User: An arginine juts from a helix of the target, an SRPBCC family protein from Bacteroidota, and meets an aspartate of the binder, a nanobody. Both chains are numbered sequentially.

Target (possibly one domain of the protein): MEKFTSKITRAKCPAQLIYNRFESLEGLSSILHHEKIDHVEASRDECQIAVKGIGPIGVKVDAREPFKTLKYTSTNGKPIAFTVWLQLVEVSSQDTRIRLTLHADIPLVLRFMLKKKLQSGLDQAADQIASAFSF

Starting nanobody: QVQLVESGGGLVQPGRSLRLSCAASGYTIKGSIMAWYRQAPGKQRELVASIFSDGFANYADSVKGRFTISRDNGKNTVYLQMNSLKPEDTAVYYCNVVAKNYWGQGTQVTVSS

In silico complex, binder last:
Amino acid sequence: MEKFTSKITRAKCPAQLIYNRFESLEGLSSILHHEKIDHVEASRDECQIAVKGIGPIGVKVDAREPFKTLKYTSTNGKPIAFTVWLQLVEVSSQDTRIRLTLHADIPLVLRFMLKKKLQSGLDQAADQIASAFSF
Amino acid sequence: QVQLVESGGGLVQPGRSLRLSCAASGYTIKGSIMAWYRQAPGKQRELVASIFSDGFANYADSVKGRFTISRDNGKNTVYLQMNSLKPEDTAVYYCNVVAKNYWGQGTQVTVSS
């Protein structure tokens, strides 16, 4: 089990706004814009993300701690089993700190290829979340 | 200079409707997250509704199904449609540009027999 923690980023808004945006997986296609993502099929609690070259990745919301933490886990374990936490700490109504934590079962043959990419991707995701609430 | 000007408040009977408007000047709201807050006497200001740049909206549990937030970026204006008003909705309502912490002066809504 490989473990990754993003850098801490900051949004100038209450944690409630961030939590409310992400606590339902519905409408992820309007949020997830990436050249390798073909489409997203989502309900409140589950989604399937079609990724080029990899296939469908299933994700569900496993736990909700209002305004503090959202836990997402893989539903089908392919290509790898993973869990992601979106962690929020509200310092003030204009200062919410954001951290992402990823646990992933990376096969040994892929480990050195994926570790840097997953760490960088996790840091970029934390930046993107913070920037989405900076308007 | 940035200004947010709320309007449309007033005194209404329970069960009636009001539509609040928030006209922005000196700031273009397109791309911003906009919110309505309210503050009743002796209470803390609370988030009522928010709307993202893509139209995604969220509501406090106390107003879900009765209130609707919307935006018209061409008129640089945000709206709050308030249906089925209750006495507990009595408050000063404020418009807010979330990330910039810009606030209007508020508009009074009073729901009373």
């Amino acid at each position: 089990m490989e473990k990754f923690t993003s850098k801490i980023t900051r949004a100038k808004c209450p944690a409630q706004l961030i939590y409310n945006r992400f606590e339902s997986l519905e409408g992820l296609s309007s949020i997830l814009h990436h050249e390798k993502i073909d489409h997203v099929e989502a309900s409140r609690d589950e989604c399937q993300i079609a990724v080029k070259g990899i296939g469908p990745i299933g994700v569900k919301v496993d736990a909700r701690e209002p305004f503090k933490t959202l836990k997402y886990t893989s539903t089908n374990g392919k290509p790898i089993a993973f869990t992601v936490w979106l962690q929020l700490v509200e310092v003030s109504s204009q200062d919410t700190r954001i951290r992402l934590t990823l646990h992933a079962d990376i096969p040994l043959v892929l480990r050195f290829m994926l570790k840097k990419k997953l760490q960088s991707g996790l840091d970029q995701a934390a930046d993107q979340i913070a920037s989405a609430f900076s308007f | 200079q940035v200004q947010l000007v709320e309007s449309g408040g007033g005194l209404v009977q329970p069960g009636r409707s009001l539509r609040l408007s928030c006209a922005a000047s000196g700031y273009t709201i397109k791309g911003s997250i906009m919110a309505w807050y309210r503050q009743a006497p002796g209470k803390q200001r609370e988030l009522v509704a928010s709307i993202f740049s893509d139209g995604f909206a969220n509501y406090a549990d106390s107003v879900k199904g009765r209130f609707t937030i919307s935006r018209d970026n061409g008129k640089n204006t945000v709206y709050l449609q308030m249906n089925s008003l209750k006495p507990e909705d009595t408050a000063v309502y404020y418009c807010n540009v979330v990330a910039k912490n810009y606030w209007g002066q508020g508009t009074q809504v009073t729901v009373s027999s």

How should I read the results?

Reply: The structures are computed, and every effect on binding is a judgment from a prediction of the interface, with nothing measured. Each mutant is built on the running best and compared with it.

User: What does D54→W do in the binder's CDR2?

Reply: D54 forms the salt bridge with that arginine, target R21. The substitution is predicted to be deleterious. The mutant cannot be placed reliably, perhaps because a bulky, neutral ring cannot replace the charge pairing.

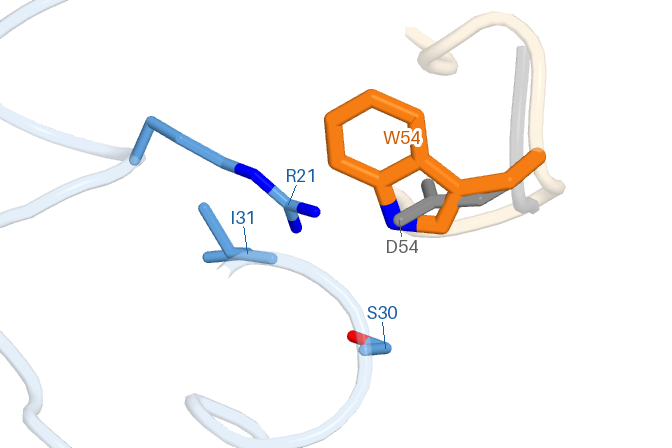
D54→W laid onto the earlier pose near target R21, S30 and I31, with the old side chain gray, the new one orange and target residues blue. Throughout, dashed lines are the polar contacts of just the one model drawn; some don't hold up in repeat predictions, and the text doesn't count them.

User: And Y27→G in CDR1?

Reply: Binder Y27 has no consistent contact with the target. The mutant comes out behind in the prediction, and its docking is uncertain. Contacts don't explain this, though glycine may loosen the loop.

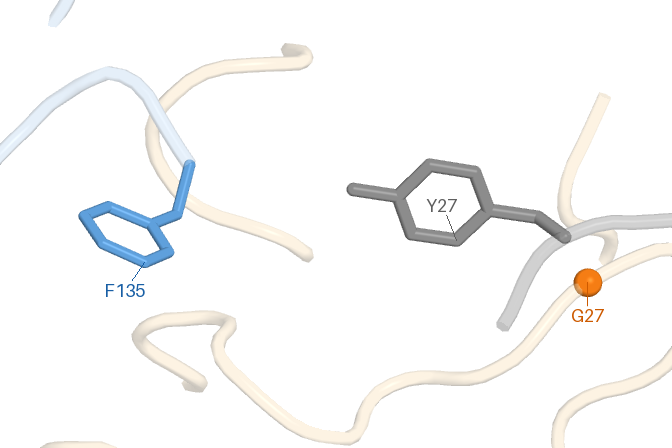
Y27→G with target F135.

User: What about F52→S in CDR2?

Reply: F52 rests against target R21 and F133. Predicted binding is reduced. No dependable arrangement emerges, and a small polar hydroxyl may suit this largely greasy spot poorly.

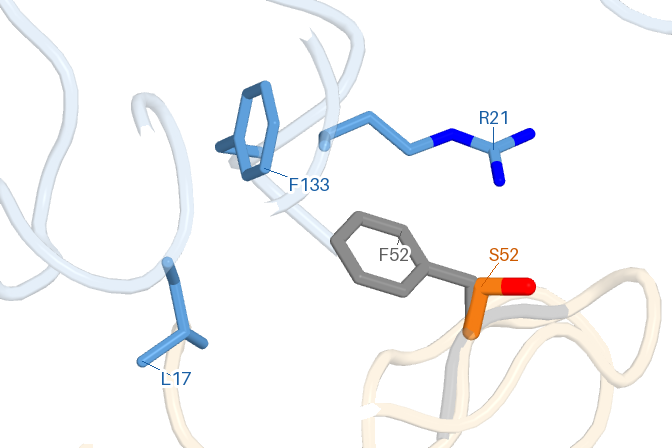
F52→S laid onto the earlier pose, with target L17, R21 and F133.

User: K100→R in CDR3?

Reply: K100 makes no lasting target contact. The mutant is predicted to bind worse. Its position on the target is unresolved, and since the charge is preserved, there is no evident reason.

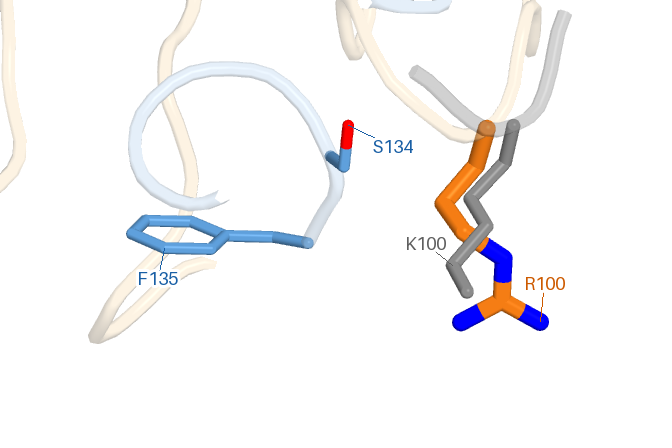
K100→R with target S134 and F135.

User: How does F56→V fare in CDR2?

Reply: F56 lies against target R21. The substitution is expected to reduce affinity. The binding geometry becomes uncertain, possibly because valine is too short to cover the arginine as a flat ring can.

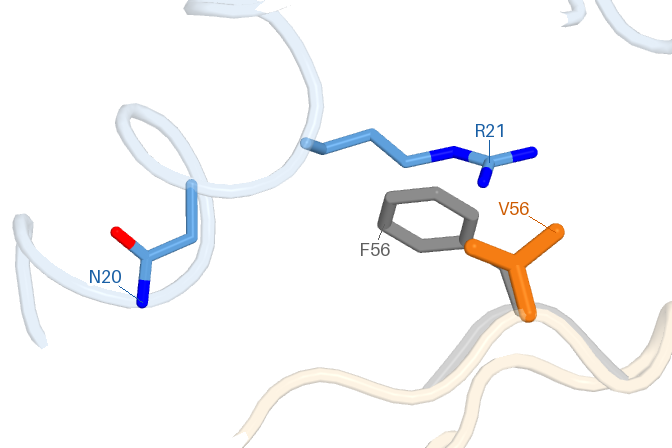
F56→V laid onto the earlier pose, with target N20 and R21.

User: Suppose S32→R and F56→L come together.

Reply: S32, in CDR1, only grazes target F135, while F56 covers R21. The pair is predicted to be deleterious, and the complex is poorly defined. Losing the ring may matter again, but the two effects can't be separated.

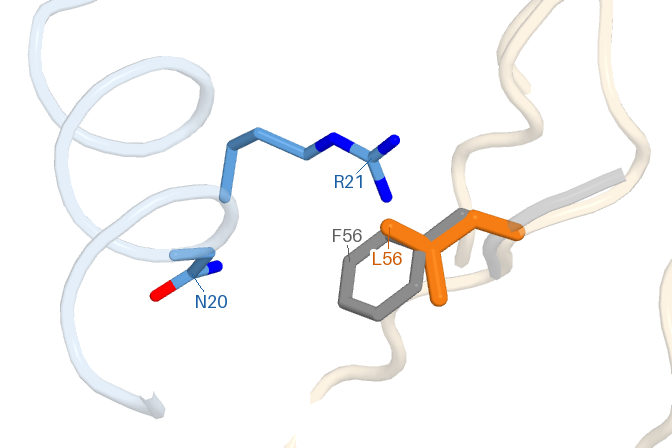
F56→L laid onto the earlier pose, with target N20 and R21.

User: What happens with F52→A?

Reply: This removes the ring lying against target R21 and F133. Predicted binding is greatly improved, and the mutant becomes the running best. A52 merely brushes R21, but binder S50 now meets target L17, F56 reaches target N20, and binder N58 hydrogen-bonds to N20. The loop may settle differently without the phenylalanine. Serine is small too, so size alone is no explanation; alanine's nonpolar character may count.

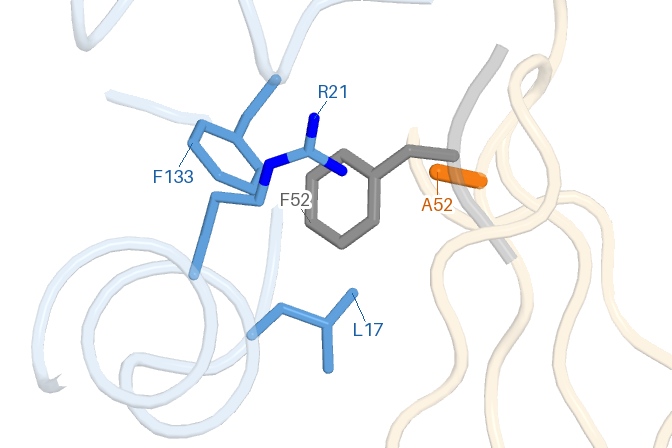
F52→A with target L17, R21 and F133.

User: And G31→L in CDR1?

Reply: G31 is only just in touch with target F135. The mutant comes out ahead in the prediction, so L31 is carried forward with A52. Leucine's contact is equally faint, leaving the gain unexplained, although replacing glycine might steady the loop.

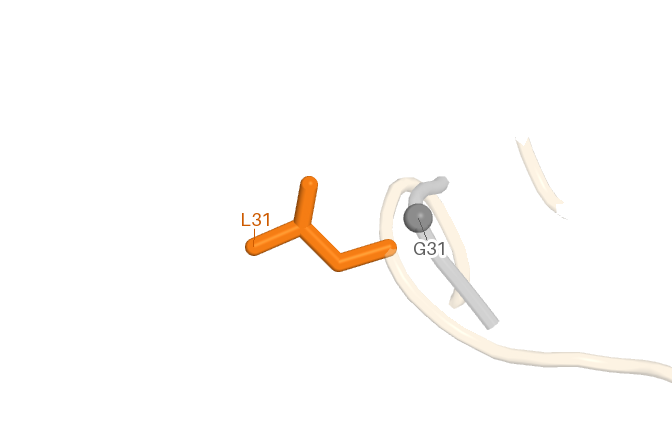
G31→L, with no target residue near enough to be drawn.

User: What about F56→Y?

Reply: In the running best, F56 leans on target N20 and R21. The mutant is predicted to bind worse. Tyrosine keeps R21 but trades N20 for target G27, while framework L47 picks up target Q16 and L17. The added hydroxyl may nudge the ring from its preferred seat.

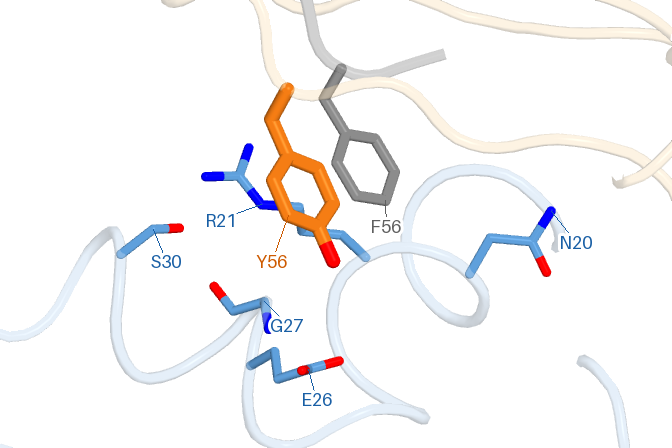
F56→Y with target N20, R21, E26, G27 and S30.

User: S32→I together with I33→V?

Reply: S32 skims target F135. I33 presses on target F133 and shares a backbone-to-backbone hydrogen bond with F135. The pair is expected to reduce affinity sharply. No trustworthy placement remains. The substitutions may disturb how CDR1 lines up with the target's tail, but this mutant can't apportion the loss.

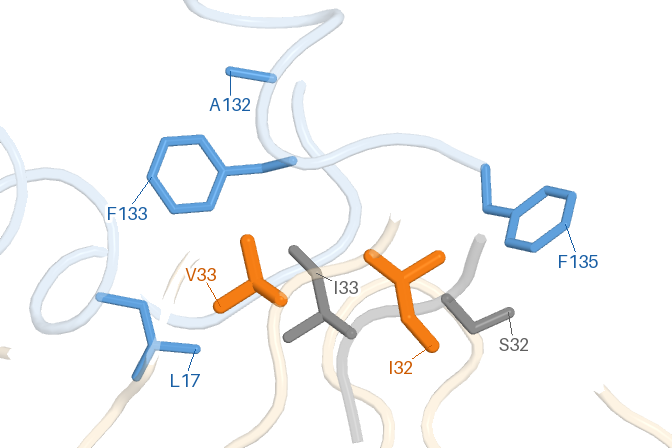
S32→I and I33→V with target L17, A132, F133 and F135.

User: And I33→V alone?

Reply: It shortens the same residue, which holds F133 and the F135 backbone. Predicted binding is reduced, though less severely, suggesting that S32→I adds harm of its own. V33 still touches F133, but the backbone bond disappears. So do the S50 contact with L17, the F56 contact with N20 and the N58 hydrogen bond. L47 gains Q16 and L17, and D54 hydrogen-bonds to target S30. With little bulk at 52, the shorter side chain may let the binder shift.

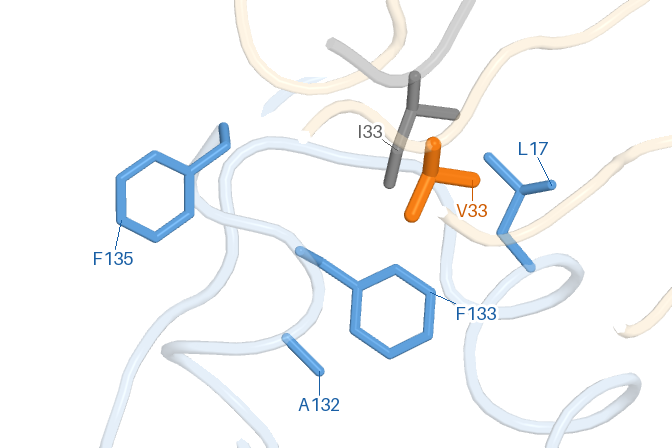
I33→V with target L17, A132, F133 and F135.

User: What does N58→P do in CDR2?

Reply: N58 sits against target N20 and hydrogen-bonds to it. The mutant comes out far behind in the prediction, with no convincing fit to the target. Proline lacks the side-chain amide and restricts the backbone, and either could be responsible.

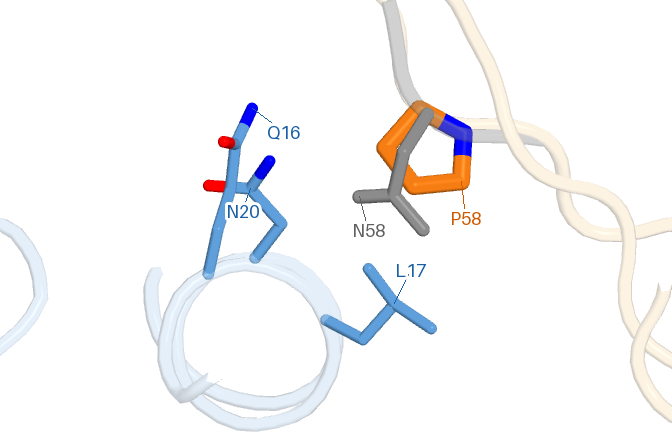
N58→P laid onto the earlier pose, with target Q16, L17 and N20.

User: How about I33→V with A52→Y?

Reply: I33 engages target F133 and the F135 backbone, while A52 hardly reaches R21. The pair is predicted to be beneficial, and both substitutions join L31 in the running best. Y52 nestles against target L17, R21 and F133 and hydrogen-bonds to the L17 backbone. V33 keeps F133 without the bond to F135. Binder L31 now rests on F135, L47 meets Q16 and D54 bonds to S30, while S50 leaves L17 and F56 leaves N20.

Tyrosine offers an anchoring hydroxyl that phenylalanine lacks and serine is probably too short to deliver, and valine may make room for it. Without A52→Y on its own, the credit belongs to the pair.

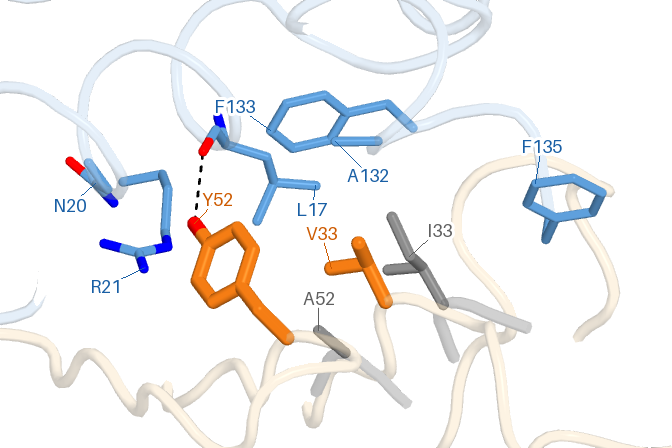
I33→V and A52→Y with target L17, N20, R21, A132, F133 and F135.

User: And F56→N?

Reply: F56 now contacts just target R21. The substitution is predicted to be deleterious. Asparagine still touches R21, but binder N58 loses its hydrogen bond to N20. A broad, nonpolar ring probably supports this part of the interface better than a small amide.

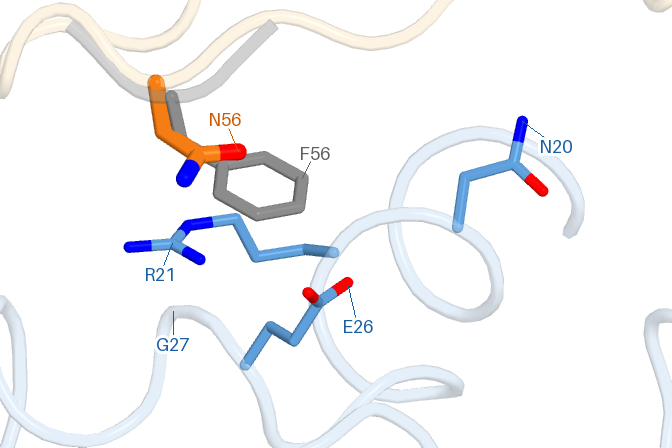
F56→N with target N20, R21, E26 and G27.

User: What about D54→E?

Reply: D54 pairs with target R21 and both touches and hydrogen-bonds to target S30. Predicted binding is essentially unchanged, so D54 stays. Glutamate keeps the salt bridge and lies against target S30 and I31, without the hydrogen bond. Taken with the tryptophan mutant, this suggests that charge matters more than exact length.

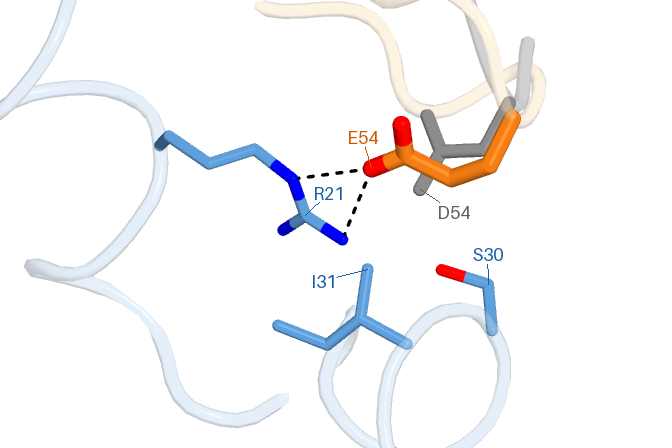
D54→E with target R21, S30 and I31.

User: And S32→F?

Reply: S32 makes only glancing contact with target F135. The mutant is predicted to bind worse. The new ring does settle against F135, but binder V33 loses F133. Bulk here may pry the neighbouring residue away, which would fit the paired mutants containing R32 or I32.

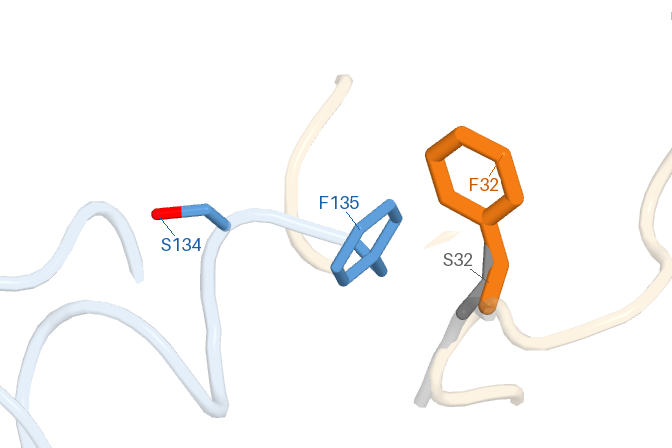
S32→F with target S134 and F135.

User: Which design is best overall, and what does this target want?

Reply: The best carries G31→L, I33→V and F52→Y, and it comes out far ahead of the start in the prediction, with a confidently modelled interface.

Final nanobody: QVQLVESGGGLVQPGRSLRLSCAASGYTIKLSVMAWYRQAPGKQRELVASIYSDGFANYADSVKGRFTISRDNGKNTVYLQMNSLKPEDTAVYYCNVVAKNYWGQGTQVTVSS

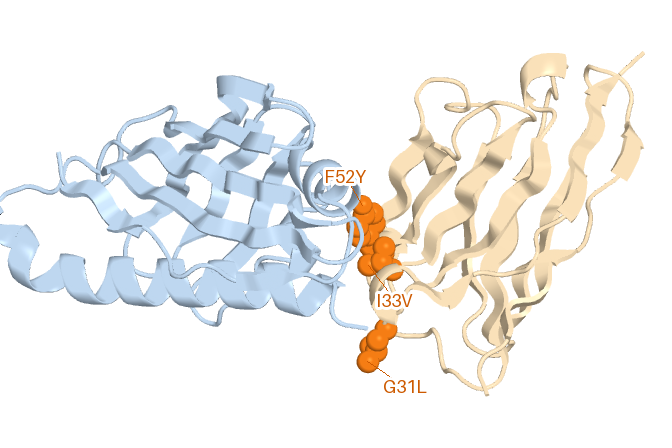
The whole final complex, with the target pale blue, the binder pale orange and side chains that differ from the start as orange spheres.

The predictions favor surrounding target R21 with an acid at binder position 54, phenylalanine at 56 and tyrosine at 52, which also reaches target L17 and F133. That tyrosine is favored together with valine at 33; with alanine at 52, isoleucine does better. They also favor asparagine at 58 for target N20, leucine at 31 beside target F135, and a small serine at 32.

Other binder contacts go untested by substitution: L47 on target Q16 and L17, V98 on C13 and L17 with a backbone hydrogen bond to Q94, A99 on S134 and F135, and N101 on Q94.

The predictions disfavor proline at 58, tryptophan at 54, serine at 52, bulk at 32 and every tested replacement of F56. They also disfavor Y27→G and K100→R, although neither original residue holds a steady contact with the target.